# Reading a minibinder interface on a RelE/ParE toxin

The target is a type II toxin-antitoxin system RelE/ParE family toxin from Coriobacteriaceae.

Target sequence: MARAPGAATHGAVSMWRWEIIEDAARDLGDIWDYVYSYSGDEGYADTPLDSLEKLFDTICRNPYAHAVYQFPRGYTPLHEYRSANYGRYKAFYRTDKEREVVLIYRVRHIVSDFTRAAL

Starting 93-residue minibinder: QSLYGQIFASAVLEMIRQARERGIDPSKDPEAVARLVLEEGIDALAERLAPIDPELAEDFRNRYRRILSSGKTKGEFFEEIVDFIILVNAESR

This is the structural model for those sequences.
């Protein structure tokens, strides 16, 4: 069975792996750019990506343990999405049981931009 | 509460549609769309509801005004809007 990306163990344990779709990859880049914009420090900007990699690995150890996202009643979803948090970061994902893959759909930092809204 | 969920979903879906018409990509900038929901979408839906059920329209406005006047509740509500926009847009791909 393929190892999950970023899960650096050499054990023979069959584990799910994660894949990042294009939108999620862009989200990670935006997070990096945001942290760099105020810190000026590449190492500091790398830290949230390290944390998110650990979150993705955690999801792969138990893909069904995290909450199913509950849509408002006025919308009928096509797919089941789950969410998982690590600190102020949240990932939305689907599972592909046949491939044993966690598909990371989007990632966000929970408090970005809201305090600047003209409310 | 399922009624308020339907009203909330309707406001967000309408604002996604209008944001696209204005050249705002909900995939790239869901926060901008969420800000439109807060600034325009709630009031626009209340305006459409008012001829049909004016007491419900006013109650809808007052409920969201109360949410928006509470700092923590406003922040949590914004995050709910962003999350919903993100996933609605993911399904249209």
């Amino acid at each position: 069975m393929a190892r999950a990306p970023g899960a650096a163990t050499h054990g023979a344990v069959s584990m799910w792996r994660w894949e990042i779709i294009e939108d999620a990859a862009r989200d990670l880049g935006d997070i990096w750019d945001y942290v760099y914009s105020y810190s000026g420090d590449e190492g500091y900007a790398d830290t949230p990506l390290d944390s998110l990699e650990k979150l993705f690995d955690t999801i792969c150890r138990n893909p069904y343990a995290h909450a199913v996202y509950q849509f408002p009643r006025g919308y009928t979803p096509l797919h089941e999405y789950r969410s998982a948090n690590y600190g102020r970061y949240k990932a939305f994902y689907r599972t592909d049981k046949e491939r044993e893959v966690v598909l990371i759909y989007r990632v966000r930092h929970i408090v970005s931009d809201f305090t600047r809204a003209a409310l | 509460q399922s009624l308020y969920g339907q009203i909330f979903a309707s406001a967000v879906l309408e604002m996604i549609r209008q944001a696209r018409e204005r050249g705002i990509d909900p995939s790239k900038d869901p926060e901008a769309v969420a800000r439109l929901v807060l600034e325009e979408g709630i009031d626009a839906l209340a305006e459409r509801l008012a001829p049909i059920d004016p007491e419900l329209a006013e109650d809808f406005r007052n409920r969201y005004r109360r949410i928006l006047s509470s700092g923590k509740t406003k922040g949590e509500f914004f995050e709910e809007i962003v999350d919903f926009i993100i996933l609605v847009n993911a399904e249209s791909r």

The target's site combines a strand surface (K90, F92, Y105, R106, R108), loops rich in aromatics and prolines (Y69, F71, P72, Y75, P77, Y81), and nearby helical residues D23 and R26. The binder meets it mainly with helix 4, while helix 1 leans on the target's P72–Y75 stretch. All structures and binding outcomes here are computer predictions, not measurements.

The starting design is the first running best. Swaps always name binder residues.

## 1. K74F/L87V

K74F/L87V is predicted to disfavor binding. Binder L87 sits among the target's Y69, F71, Y81 and F92. Valine touches the same rings but, being shorter, may fill the space less well. F74, also in helix 4, keeps target L119 and adds R116. The contacts alone do not explain the decline.

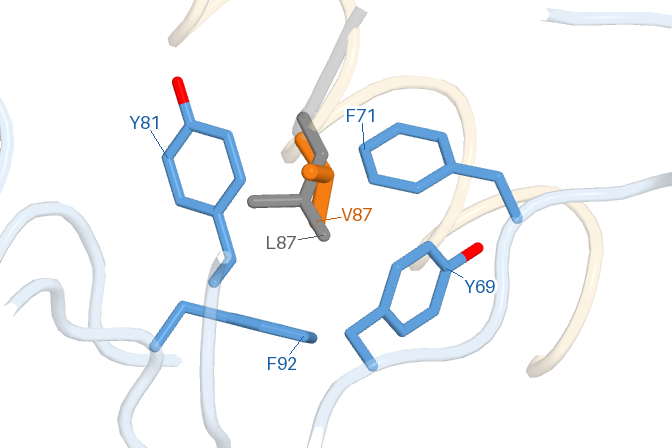
L87V among target Y69, F71, Y81 and F92, with the old side chain gray, the new one orange and target residues blue. Throughout, dashed lines are the polar contacts of just the one model drawn; the description keeps to bonds found in a majority of the models.

## 2. F78L/L87I

The modelled effect of F78L/L87I is strongly detrimental. In helix 4, position 78 trades aromatic packing against target F114 for contact with V111. I87 keeps leucine's partners, but its branch near the backbone may fit them less comfortably. Either swap could be responsible.

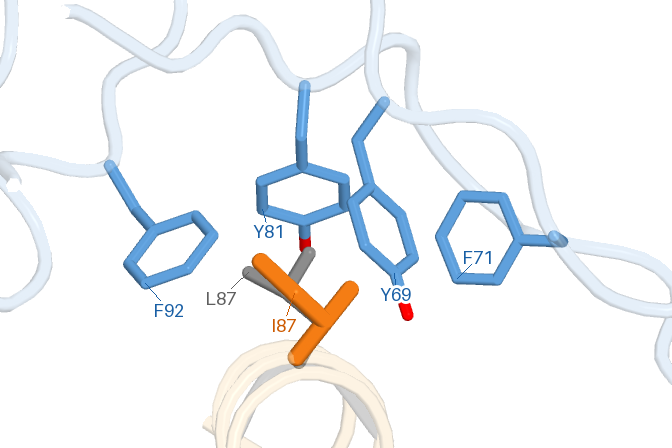
L87I with target Y69, F71, Y81 and F92.

## 3. I86P/R93K

For I86P/R93K, the predicted binding outlook is very negative. P86 still touches target R106, but proline lacks a backbone NH and probably distorts helix 4. Binder A90 loses target Y105, and the terminal lysine fails to keep arginine's salt bridge to target D23.

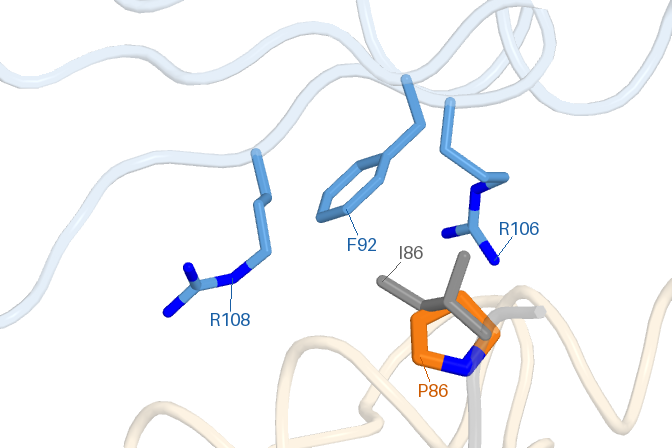
I86P near target F92, R106 and R108.

## 4. E39D/F84G

With E39D/F84G, predicted binding drops sharply, and the model cannot place the binder reliably. Binder E39, in helix 2, has no stable target contact, whereas F84 lies against target F71, P72 and Y75. Glycine removes that ring and tends to loosen helices, making it the likelier cause.

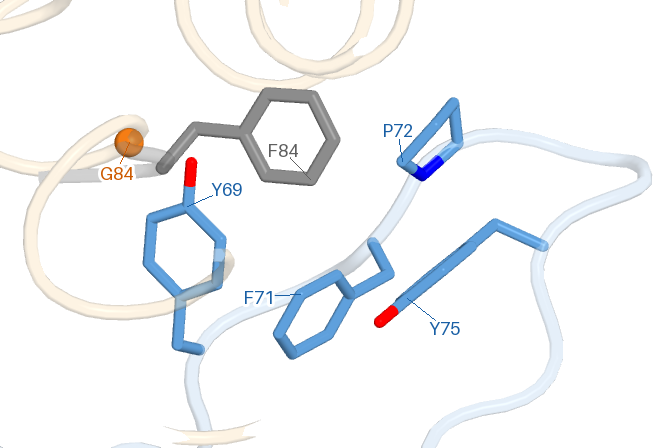
F84G beside target Y69, F71, P72 and Y75.

## 5. F8R/V82M

F8R/V82M appears to disfavor binding heavily in the model. In helix 1, a ring resting on target P72 becomes a positive charge near target R73, which probably repels it. M82 only grazes target R108, which valine packs against. The binder shifts, and its L13 leaves target Y75.

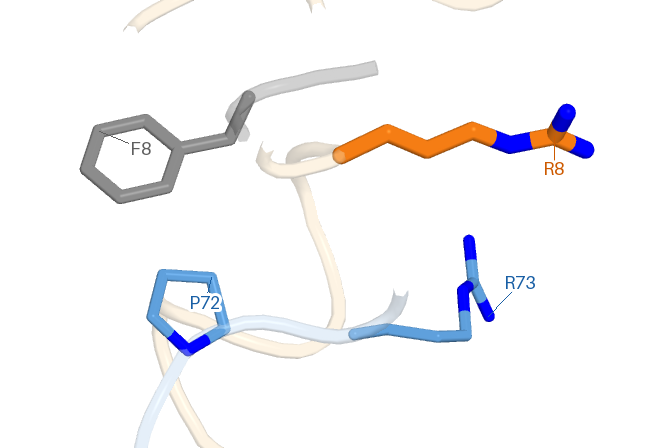
F8R near target P72 and R73.

## 6. A90V/E91M

The computed effect of A90V/E91M is highly unfavorable. At the end of helix 4, V90 extends alanine's contact with target Y105 to Y81 and R106. Binder E91, however, hydrogen-bonds to target Y75 and the backbone of L78 and H79. Methionine keeps some packing but none of these bonds, plausibly the larger change.

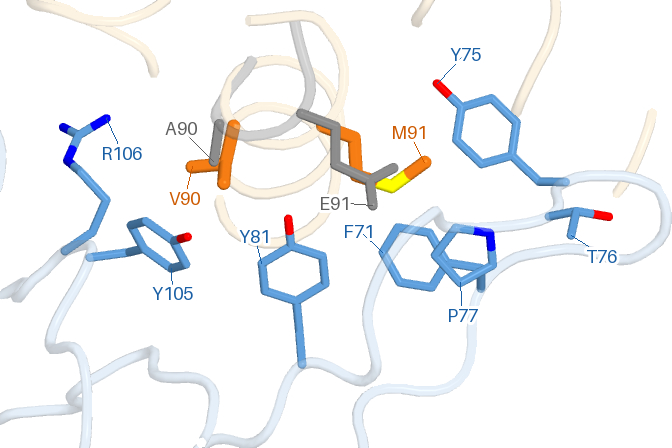
E91M and A90V with target F71, Y75, P77, Y81, Y105 and R106.

## 7. V82E/F84V

The modelled outlook for V82E/F84V is much poorer. E82 forms salt bridges with target R108 and R116, but the binder shifts and its E79 loses the bridge to R108. V84 keeps target P72 and has a backbone hydrogen bond to Y69, yet misses F71 and Y75. The new charge pairs seem not to repay these losses.

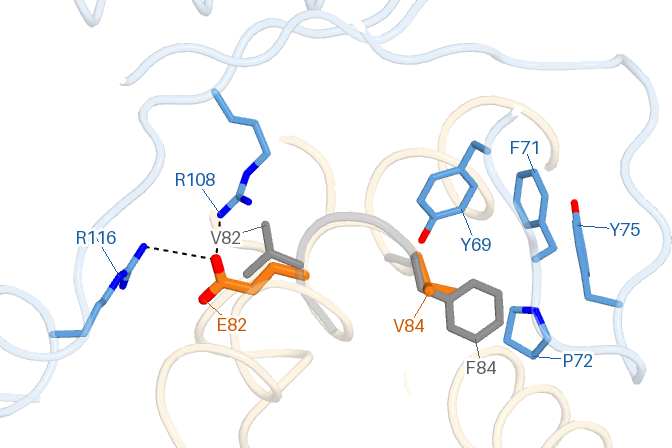
F84V and V82E with target Y69, F71, P72, Y75, R108 and R116.

## 8. L87Q/E91D

Predicted binding falls steeply with L87Q/E91D, leaving no trustworthy docked structure. Glutamine brings a polar amide to leucine's place among the target's aromatics. Aspartate keeps glutamate's charge but may be too short to reach the target backbone at L78 and H79.

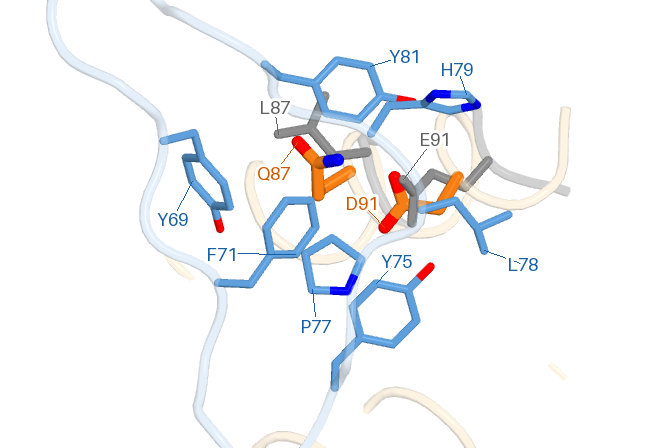
E91D and L87Q laid onto the earlier design's pose, with target Y69, F71, Y75, L78, H79 and Y81.

## 9. S2V/L13Y

S2V/L13Y is expected to weaken binding. Both swaps lie in helix 1, where position 2 only brushes target R73 with either residue. Y13 loses leucine's contact with target Y75, and binder A9 leaves target G74, so the larger ring may seat this helix poorly.

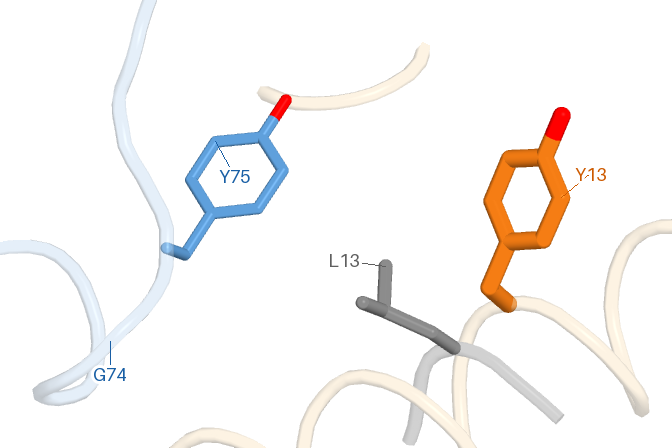
L13Y near target G74 and Y75.

## 10. E79Q/F84A

The predicted effect of E79Q/F84A is severely detrimental. Q79 hydrogen-bonds to target R108 and the V111 backbone but, being neutral, forfeits the salt bridge. A84 keeps target P72 while losing F71 and Y75, and the binder shifts. As with glycine and valine, a small side chain seems a poor substitute for the ring.

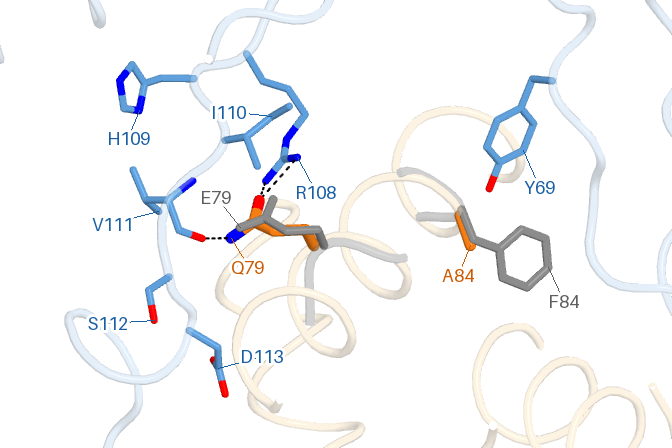
E79Q and F84A with target Y69, R108, I110, V111 and S112.

## 11. G71E/A90I

For G71E/A90I, the predicted binding outlook is positive. I90 reaches target Y81 and R106 as well as Y105, apparently filling space that alanine leaves open. Valine makes the same contacts in variant 6, which points to E91M as the trouble there. E71 gains contact with target T115 and may also steady helix 4 better than glycine. Both swaps enter the running best, and their contributions cannot be separated.

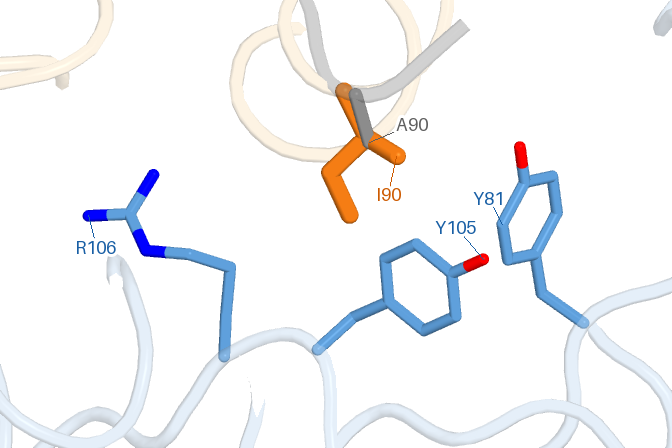
A90I against target Y81, Y105 and R106.

## 12. R35V/E39S

With R35V/E39S, predicted binding stays about where it is. These helix 2 positions lie at the interface's edge: 35 skims target A118 before and after, and 39 loses only a faint contact with target L119. Neither swap is kept.

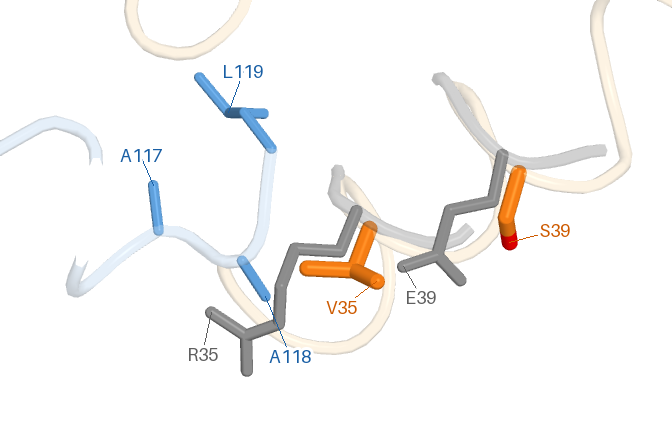
R35V and E39S near target A117, A118 and L119.

## 13. L13F/L87W

L13F/L87W is predicted to disfavor binding strongly. F13 keeps target Y75, and W87 adds target R82 to leucine's aromatic partners. Yet binder Q6, F8 and A9 lose their packing against target P72 and G74. The extra bulk at either position may push helix 1 away.

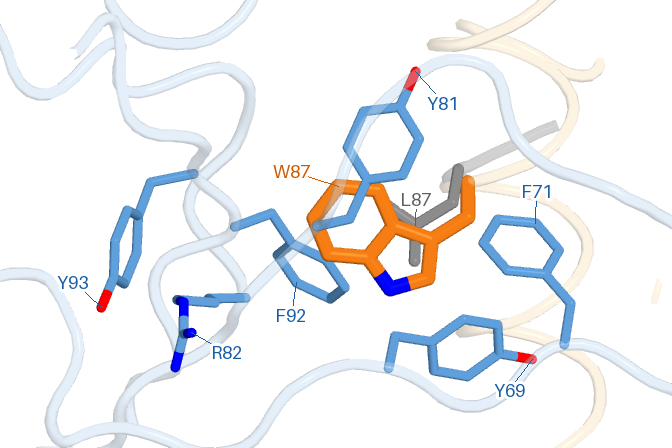
L87W among target Y69, F71, Y81, R82 and F92.

## 14. G5Q/E79D

The modelled effect of G5Q/E79D is favorable. In helix 1, Q5 turns glycine's glancing contacts into packing against target P72 and R73, plus a hydrogen bond to the R73 backbone. D79 keeps the salt bridge to target R108 and the bond to the V111 backbone, and adds bonds to the S112 side chain and backbone. The shorter acid seems to fit this loop well. Binder F78 moves from target F114 to V111. Both swaps join the running best, and either may drive the gain.

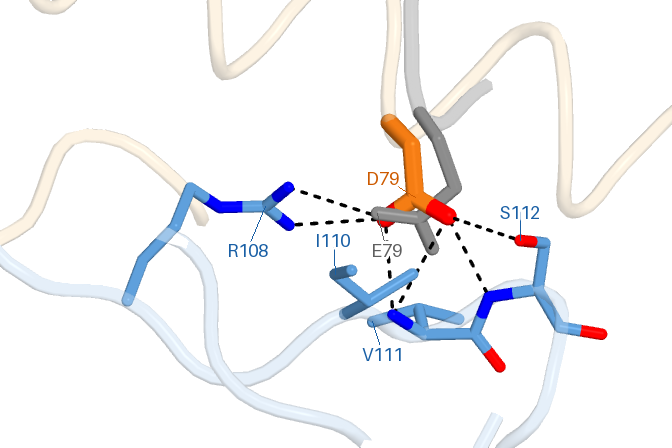
E79D with target R108, I110, V111 and S112.

## 15. E80Q/R93Q

The computed outlook for E80Q/R93Q is roughly neutral, and neither swap is kept. Position 80 in helix 4 remains marginal, grazing target Y69 and now L119. Q93 gives up the salt bridge to target D23. That bridge therefore seems dispensable, making proline the likelier problem in variant 3.

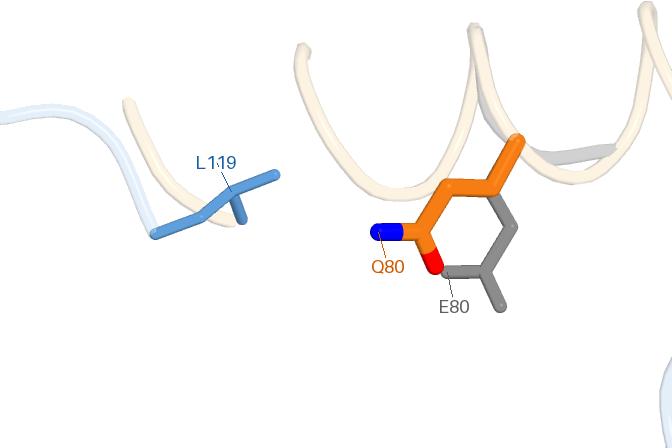
E80Q near target L119.

## 16. A9G/D79T

Predicted binding goes far down with A9G/D79T. Threonine loses aspartate's salt bridge to target R108 and its hydrogen bonds to V111 and S112. G9 gives up alanine's packing against target P72 and G74, and binder Q5 loses its bond to the target R73 backbone. Helices 1 and 4 both appear to loosen their hold.

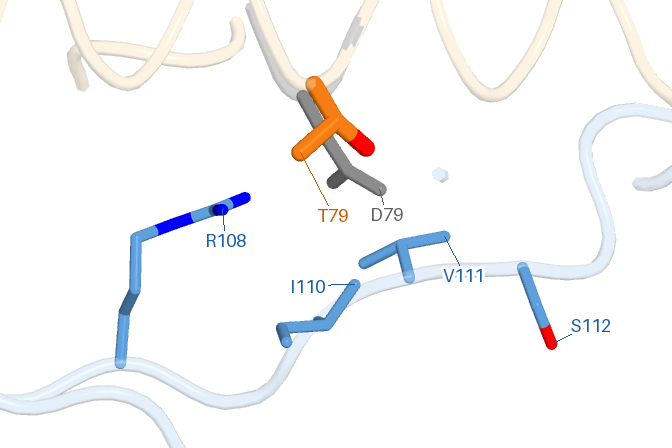
D79T with target R108, I110, V111 and S112.

## The final design

The best design is variant 14, carrying G5Q/G71E/E79D/A90I. It is predicted to bind far better than the start, with a confidently modelled interface.

Final sequence: QSLYQQIFASAVLEMIRQARERGIDPSKDPEAVARLVLEEGIDALAERLAPIDPELAEDFRNRYRRILSSEKTKGEFFDEIVDFIILVNIESR

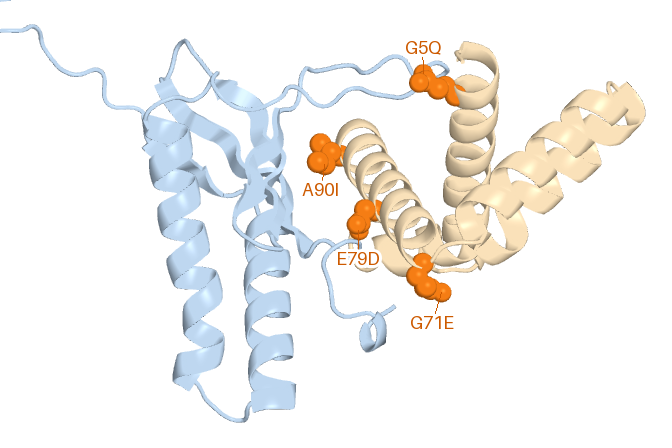
The final complex, with the target pale blue, the binder pale orange and side chains that differ from the start as orange spheres.

## What this target wants

Because the swaps come in pairs, preferences at single positions are inferences. The predictions favor a hydrophobic face on binder helix 4: phenylalanine at 84 against target F71, P72 and Y75, leucine at 87 among the aromatics, and isoleucine at 90 reaching target Y81, Y105 and R106.

Acids flank that face. Binder D79 pairs with target R108 and hydrogen-bonds to V111 and S112, while E91 reaches the target backbone at L78 and H79. Binder D83, never varied, bridges target K90 and R108. On helix 1, the predictions favor Q5, F8, A9 and L13 lying along the target's P72–Y75 loop, while binder positions 35, 39, 80 and 93 appear tolerant.

They argue against shrinking binder residue 84, replacing leucine at 87, removing the charge at 79, shortening or neutralizing E91, putting aromatics at 13 or proline in helix 4, and placing a positive charge beside target R73.